Designing a minibinder against a rhodanese domain

A tryptophan on a helix is the landmark of this binding site, with acidic and basic side chains nearby and a tyrosine on a neighbouring loop. It belongs to our target, a rhodanese domain-containing protein from Burkholderiaceae. Nothing here is measured in a lab: the structures and the effect of every mutation are computer predictions.

Target sequence: MSTLDQLYAKADERRAQGALNYAGALLPVEAFELLQLDPSARLVDVRTRAELDWIGRPLVGDGQYLHLEWTRYPGGVPNAEFVNELKAALPAADTPILFLCRSAARSKLAAVASAQAGYTKAFDLLEGFEGTKDAEGHRKTVDGWCFRKLPWIGA

Starting minibinder, 63 residues: NRALEEARKMIKNGKSPEEVAQFLLDNVDMDDMPDLVDDLKQNAPPSYYEELKRRLKKVFRRR

The predicted pose of the binder on its target:
Amino acid sequence: MSTLDQLYAKADERRAQGALNYAGALLPVEAFELLQLDPSARLVDVRTRAELDWIGRPLVGDGQYLHLEWTRYPGGVPNAEFVNELKAALPAADTPILFLCRSAARSKLAAVASAQAGYTKAFDLLEGFEGTKDAEGHRKTVDGWCFRKLPWIGA
Amino acid sequence: NRALEEARKMIKNGKSPEEVAQFLLDNVDMDDMPDLVDDLKQNAPPSYYEELKRRLKKVFRRR
């Protein structure tokens, strides 16, 4: 079984164990490796534009990054066009998609919505970009893309 | 959001970017700061907004 096959199998194992309503979930290192090994895979960053402007973003393979807000500003309202915009950007329903947010709450919702829309390989990227807060209220110190020292650029 | 409405009032009443920045630092969770400040863009002249944002990003990035 190839490394890529093992990564997809790991995602499916988490789907089964968690009874997920989407195709599965991957830890940040696993997701980055999948993106390197599968050129068809996409990372969809569902954070707001302000979060990108203030914090920065992950660096992945050429053409593999898509920014598509789960909520819109001003106002922080749900992006009613999320699924339509996703379909316009990624029309193949079997595109492998890793949804990323700050700490994996919004990305889970995006994965559910995408699976409901017919995407067969909608995955949650666990831990998120910044991860959870530590005891002092700081992020990037416990888990997440940045903590795992994966490639990213600051704002 | 109570902090957002108070910040809007402060700007309308002529408070400085420094005063508004300190109010937000005292009253707003840092997780919410980028989006809350983005919501204020329409409430201030561009130079005011950029100075407010600059002050807050400086503190935000140190954490």
């Amino acid at each position: 079984m190839s490394t890529l096959d093992q990564l997809y199998a790991k995602a499916d194992e988490r789907r089964a164990q968690g009874a997920l309503n989407y195709a599965g979930a991957l830890l940040p290192v696993e997701a980055f490796e999948l993106l390197q090994l599968d050129p068809s895979a996409r990372l969809v960053d569902v954070r707001t534009r302000a979060e990108l402007d203030w914090i920065g973003r992950p660096l992945v393979g050429d053409g593999q990054y898509l920014h598509l807000e789960w909520t819109r500003y001003p106002g922080g309202v749900p992006n009613a066009e999320f699924v339509n915009e996703l379909k316009a950007a990624l029309p193949a329903a079997d595109t492998p998609i890793l949804f990323l947010c700050r700490s994996a709450a919004r990305s889970k919702l995006a994965a559910v919505a995408s699976a409901q829309a017919g995407y067969t390989k909608a995955f949650d990227l666990l831990e998120g970009f910044e991860g959870t807060k530590d005891a002092e209220g700081h992020r990037k110190t416990v888990d997440g893309w940045c903590f795992r020292k994966l490639p990213w650029i600051g704002a | 959001n109570r902090a957002l409405e108070e910040a809007r009032k402060m700007i309308k009443n002529g408070k400085s970017p420094e005063e508004v920045a300190q109010f937000l630092l005292d009253n707003v969770d840092m997780d919410d700061m980028p989006d809350l400040v983005d919501d204020l863009k329409q409430n201030a002249p561009p130079s005011y907004y950029e100075e407010l944002k600059r002050r807050l990003k400086k503190v935000f990035r140190r954490r």

That tryptophan is the target's Trp54. At the start, Met33, Pro34 and Val37 from the binder's third helix lie against it, as do Lys53, Leu56, Lys57 and Phe60 from the fourth. Each step mutates the best design so far, called the template, and is compared with it.

Q: Would Pro34 to Met with Arg61 to Leu leave the binder binding any differently from the template?

A: Yes, far more weakly, the prediction says. The binder's Pro34 rests against the target's Ala50 and Trp54, while Arg61, on helix 4, hydrogen bonds to the backbone of target Ala155. The variant cannot be placed reliably on the target, and either mutation could be responsible. The template stays.

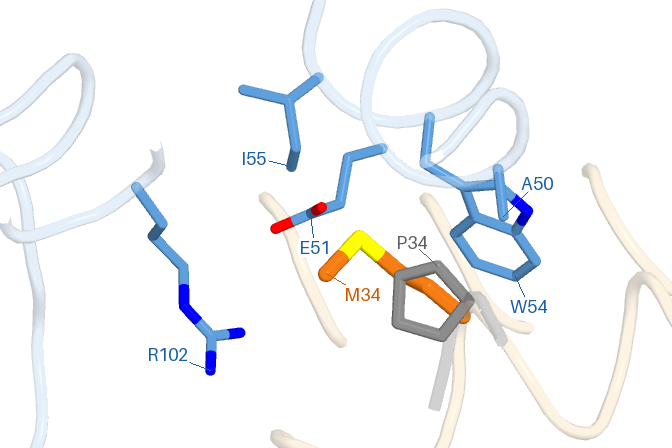
Pro34 to Met near target Ala50 and Trp54, with the old side chain gray, the new one orange and target residues blue. In every panel, a dashed line is a polar contact in that particular model; the description keeps to bonds found in a majority of the models.

Q: Does the Asp31 to Asn variant still hold onto the target as well as before?

A: No, its predicted hold is much poorer. Asp31, on binder helix 3, forms salt bridges with the target's Lys133 and Arg139 and a backbone hydrogen bond to its Arg102. Asparagine is nearly the same shape but neutral, and with it no convincing complex emerges. The negative charge is probably what matters, and Asp31 stays.

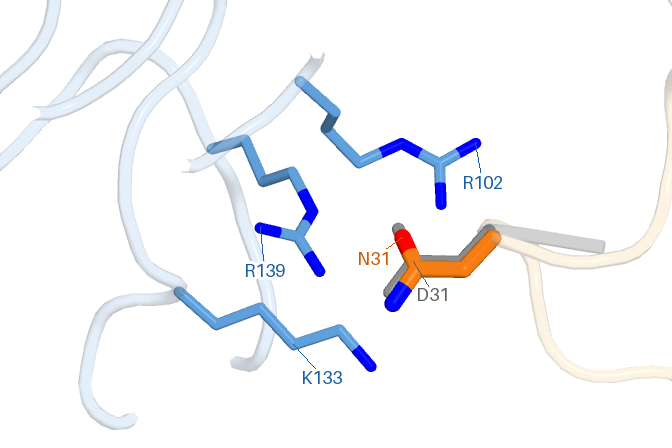
Asp31 to Asn, overlaid on the template's pose beside target Arg102, Lys133 and Arg139.

Q: Quick question: does Pro34 to Gly make the binder bind better?

A: No, it is predicted to bind far worse and is dropped. Glycine removes the ring that meets target Ala50 and Trp54, and the binder's position becomes uncertain. Lost packing and a more flexible backbone are both plausible causes.

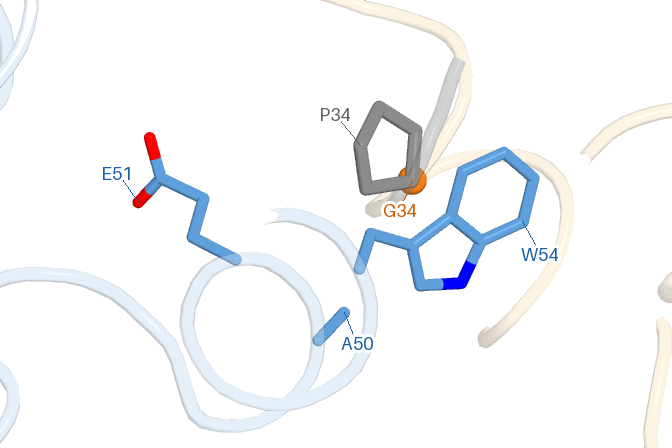
Pro34 to Gly, overlaid on the template's pose beside target Ala50, Glu51 and Trp54.

Q: Should I prioritize Arg61 to Lys when choosing which binders to make?

A: There is no particular reason to, as predicted binding is about the same. Lysine keeps the hydrogen bond to the backbone of target Ala155 but gives up arginine's packing there, which suggests that packing adds little. The template is unchanged.

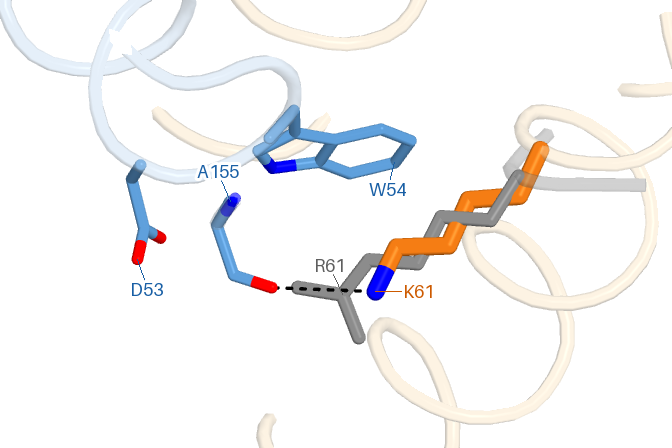
Arg61 to Lys with target Asp53, Trp54 and Ala155.

Q: Any binding penalty from Lys57 to Ser?

A: Yes, a large predicted one. Lys57, on binder helix 4, lies against target Trp54 and engages target Asp53 through a salt bridge and a hydrogen bond to its backbone. Serine is uncharged and probably too short to stand in. The variant finds no dependable placement, so Lys57 stays.

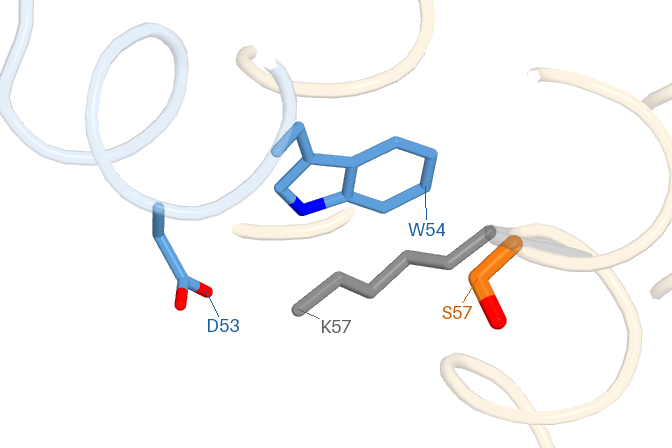
Lys57 to Ser, overlaid on the template's pose beside target Asp53 and Trp54.

Q: Would Pro34 to Lys with Arg61 to Thr change how the binder binds?

A: Yes, modelled binding is far weaker, and the pair is discarded. A long, charged side chain replaces the compact ring by target Ala50 and Trp54, and threonine may not reach target Ala155. With no trustworthy complex to inspect, the blame cannot be divided.

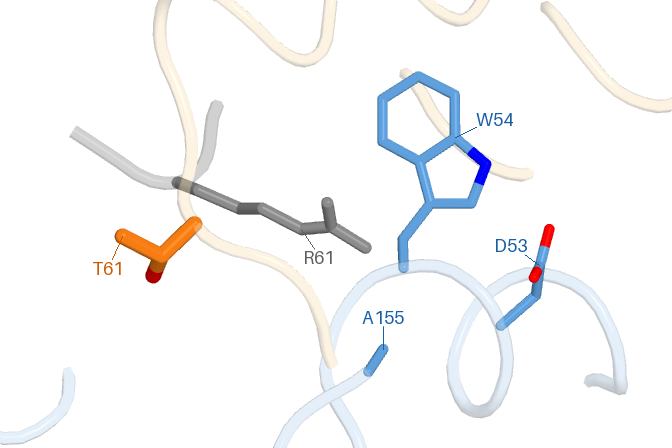
Arg61 to Thr, overlaid on the template's pose beside target Asp53, Trp54 and Ala155.

Q: Does a variant with Pro34 to Trp and Lys53 to Val hold on as well as the template?

A: No, it is expected to hold on much less well, and is set aside. The binder's Lys53 touches target Trp54 and forms a salt bridge with target Asp53, which valine cannot do. Tryptophan may also crowd the space proline fills. Both are guesses, since the variant has no clear bound position.

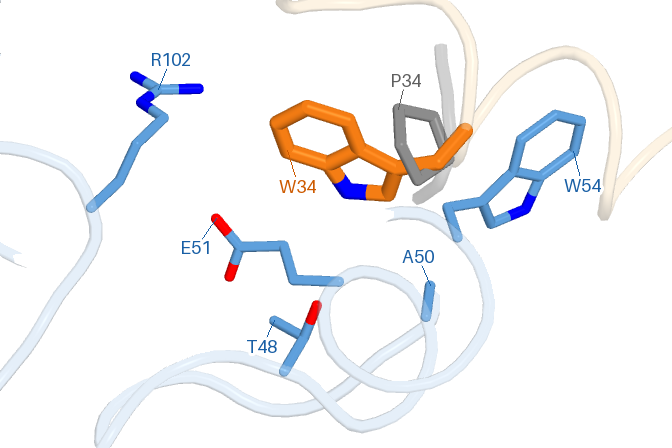
Pro34 to Trp among target Thr48, Ala50, Glu51, Trp54 and Arg102.

Q: Does Met33 to Leu with Val37 to Asn improve binding?

A: No, predicted binding is far worse, so the template stands. Both original helix 3 residues present greasy surfaces to target Trp54. Leucine changes the shape of one and asparagine makes the other polar. Either could explain why the binder no longer settles on the site.

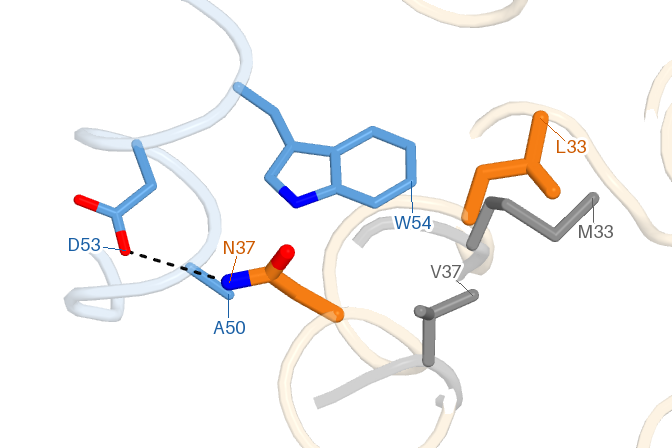
Met33 to Leu and Val37 to Asn with target Ala50, Asp53 and Trp54.

Q: Should Met33 to Arg go on my shortlist?

A: No, leave it off, because computed binding falls steeply. Methionine's contact with target Trp54 gives way to an uncertain complex. A charged group seems a poor substitute for a hydrophobic one in this spot.

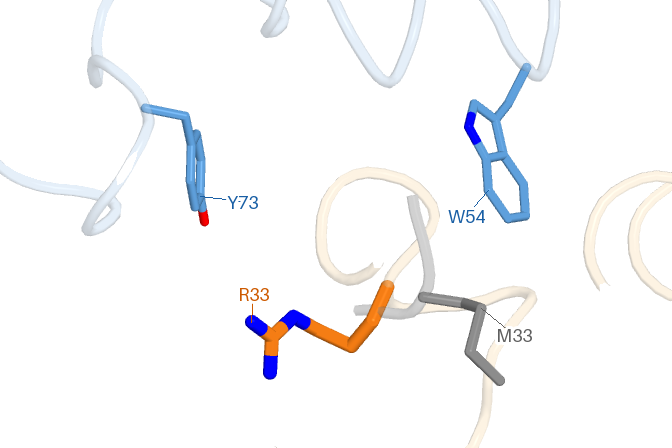
Met33 to Arg, overlaid on the template's pose beside target Trp54 and Tyr73.

Q: Is there a binding cost to Asp35 to Glu with Lys57 to Tyr?

A: Yes, a heavy one in the prediction, and neither is kept. Asp35, on binder helix 3, hydrogen bonds to target Thr48 and nestles against target Tyr73. The longer glutamate may spoil that fit, while tyrosine cannot replace Lys57's salt bridge to target Asp53. No reliable structure tells these possibilities apart.

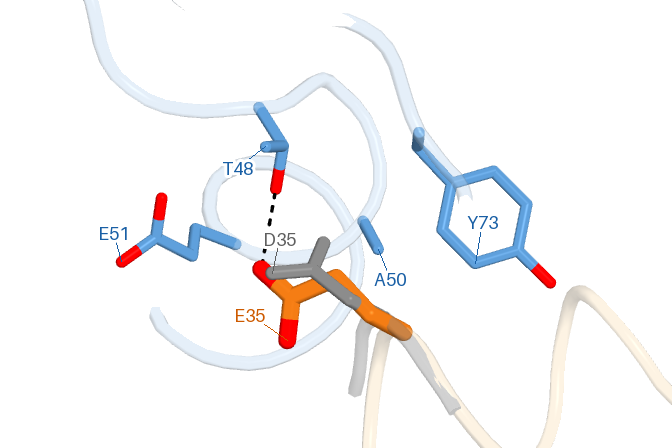
Asp35 to Glu with target Thr48, Ala50, Glu51 and Tyr73.

Q: Would Asp35 to Trp leave the binder binding any differently?

A: Yes, it is predicted to bind far more weakly, with no well-defined position. The mutation removes a negative charge close to the target's Glu51, which sounds helpful, but it also replaces target Thr48's hydrogen bond partner with a bulky ring. That trade appears costly, and Asp35 remains.

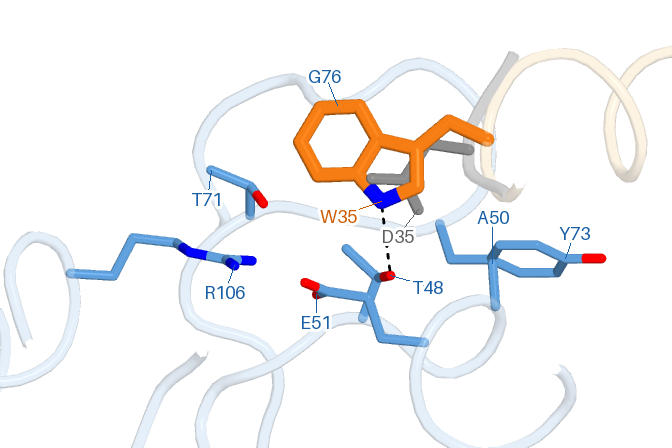
Asp35 to Trp with nearby target residues, including Thr48, Glu51 and Tyr73.

Q: Does the Asp39 to Ser variant still hold on as well as before?

A: Yes, and it is predicted to hold on even better. Asp39, on binder helix 3, presses against the target's Tyr73 and Pro74, whereas serine only grazes Pro74. A carboxylate prefers water or a positive partner, so taking it off this uncharged surface may be a relief. This variant becomes the template.

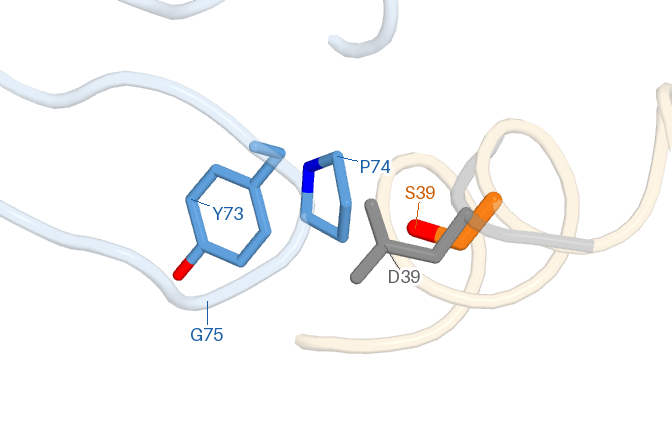
Asp39 to Ser beside target Tyr73, Pro74 and Gly75.

Q: With Ser39 in place, does Asp35 to Trp make the binder bind better?

A: No, predicted binding is worse, and the mutation is dropped again. This time the complex can be read: tryptophan leans on target Tyr73 but loses both the packing and the hydrogen bond with target Thr48. That supports the idea that aspartate's fit outweighs its repulsion from target Glu51.

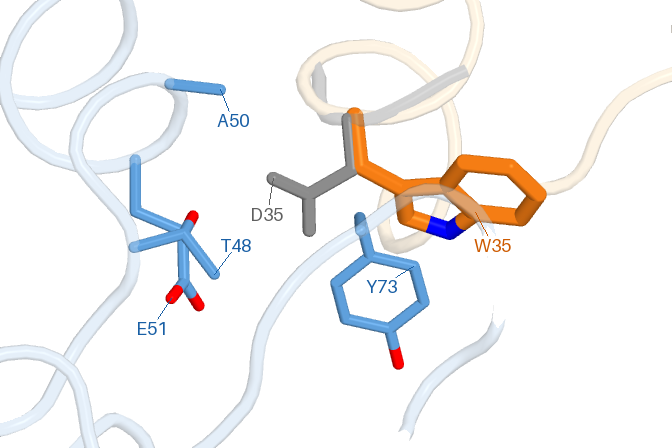
Asp35 to Trp with target Thr48, Ala50, Glu51 and Tyr73.

Q: Should I prioritize Lys53 to Arg with Arg61 to Leu?

A: Yes, predicted binding rises, and both join the template. The binder's Arg53 still lies against target Trp54 but lacks lysine's salt bridge to target Asp53. Leu61 gives up the hydrogen bond to target Ala155 and just brushes Trp54, and binder Lys57 loses its bond to the backbone of Asp53.

Elsewhere, the binder's Asn1 gains a hydrogen bond to target Tyr73, its Leu36 meets the same ring, and its Leu4 reaches target Pro74. The binder may be settling toward that loop, though neither mutation can be credited alone.

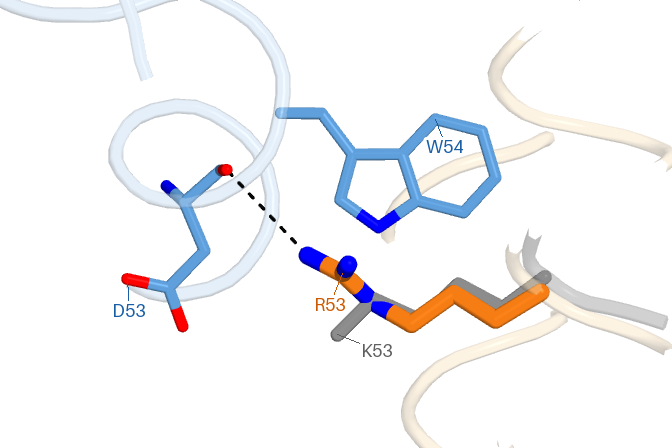
Binder Lys53 to Arg with target Asp53 and Trp54.

Q: Any binding penalty from Met33 to Val with Val37 to Glu?

A: Yes, a severe predicted penalty, so the template stays. Both binder residues normally sit against target Trp54, and the variant has no credible bound arrangement. Valine may be too short, or glutamate's charge may be unwelcome beside the ring.

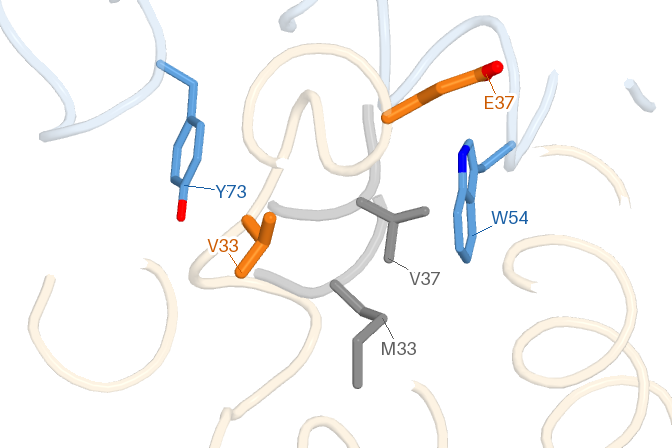
Met33 to Val and Val37 to Glu, overlaid on the template's pose beside target Trp54 and Tyr73.

Q: Would Tyr49 to Phe make any difference to binding?

A: Yes, modelled binding is stronger, and this becomes the template. The mutation removes a hydroxyl on binder helix 4, where neither ring makes lasting contact with the target. Binder Lys57 regains its hydrogen bond to the backbone of target Asp53, while Leu4 and Leu36 let go of the target's loop. The effect may be indirect, as the contacts do not clearly explain it.

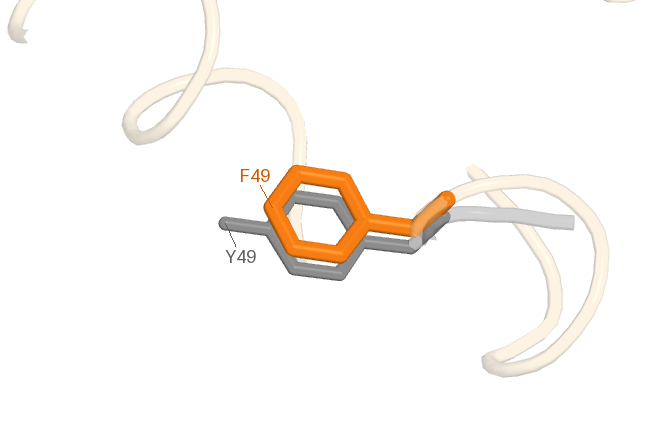
Tyr49 to Phe, with no target residue near enough to draw.

Q: Does the Asp38 to Glu variant hold on as well as the template?

A: Yes, about as well in the prediction, so it is not adopted. By this step Asp38, on binder helix 3, touches target Ala50 and Trp54, hydrogen bonds to Trp54 and sits near the negative target Asp53. Glutamate keeps the hydrogen bond and the Ala50 contact but sheds the Trp54 packing and the charge conflict, changes that may cancel.

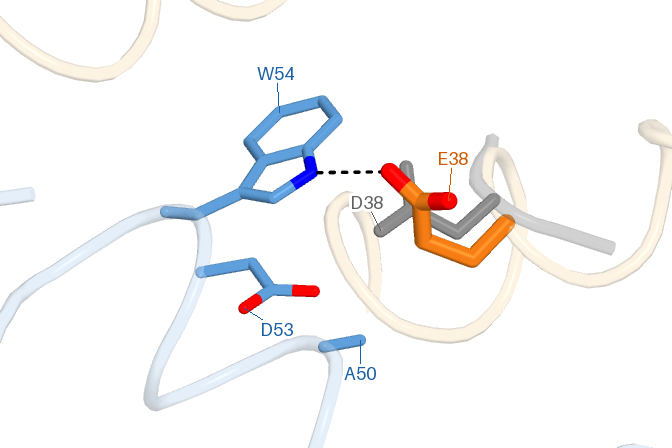
Asp38 to Glu with target Ala50, Asp53 and Trp54.

Q: Does Val28 to Ala together with Asp38 to Glu make binding better?

A: No, computed binding stays about the same, and the template is kept. Binder position 28 lies in a loop and makes no persistent target contact with either side chain. Glu38 behaves as before, and binder Leu56 slips off target Trp54 with no evident net cost.

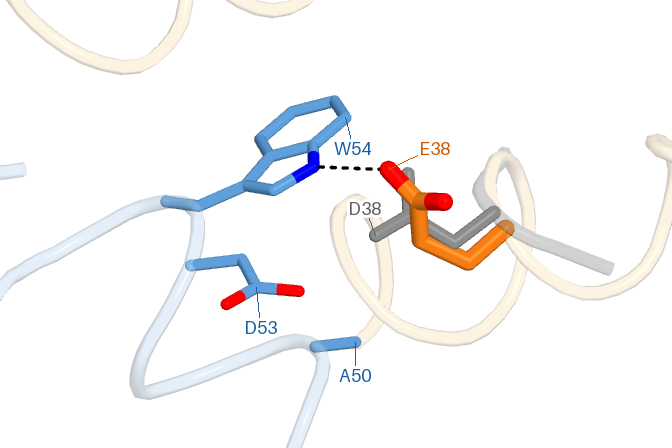
Asp38 to Glu beside target Ala50, Asp53 and Trp54.

The best design overall carries Asp39 to Ser, Tyr49 to Phe, Lys53 to Arg and Arg61 to Leu. It is predicted to bind far better than the start, and its interface is modelled with confidence.

Final sequence: NRALEEARKMIKNGKSPEEVAQFLLDNVDMDDMPDLVDSLKQNAPPSYFEELRRRLKKVFLRR

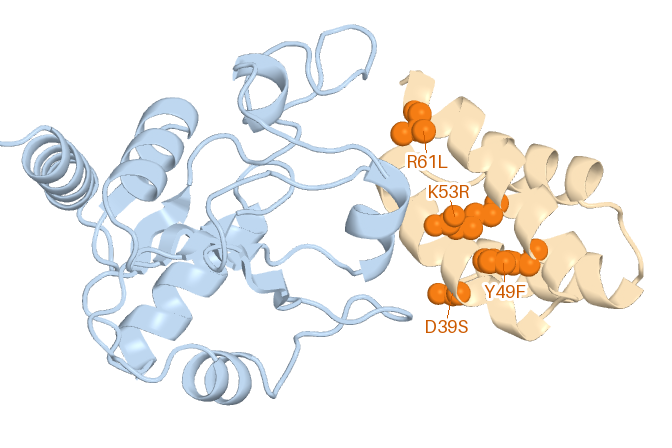
The whole final complex, with the target pale blue, the binder pale orange and the side chains that differ from the start as orange spheres.

So what does this target want? The predictions favor a largely nonpolar cradle for its Trp54, built from the binder's Met33, Pro34, Val37, Leu56 and Phe60 and the long side chains of Arg53 and Lys57. Single mutations support methionine at 33, proline at 34 and lysine at 57, which also reaches the backbone of target Asp53. The case for Val37 rests only on paired mutations.

Around that cradle, they favor a negative charge at binder position 31, facing target Lys133 and Arg139, and an aspartate at 35 to hydrogen bond with target Thr48. Either acidic residue serves at 38. They also prefer serine to aspartate at 39, phenylalanine to tyrosine at 49, and Arg53 together with Leu61.

The changes to avoid, by these predictions, are neutralizing the binder's Asp31, charging position 33, replacing Pro34, putting a bulky ring at 35 and cutting Lys57 short.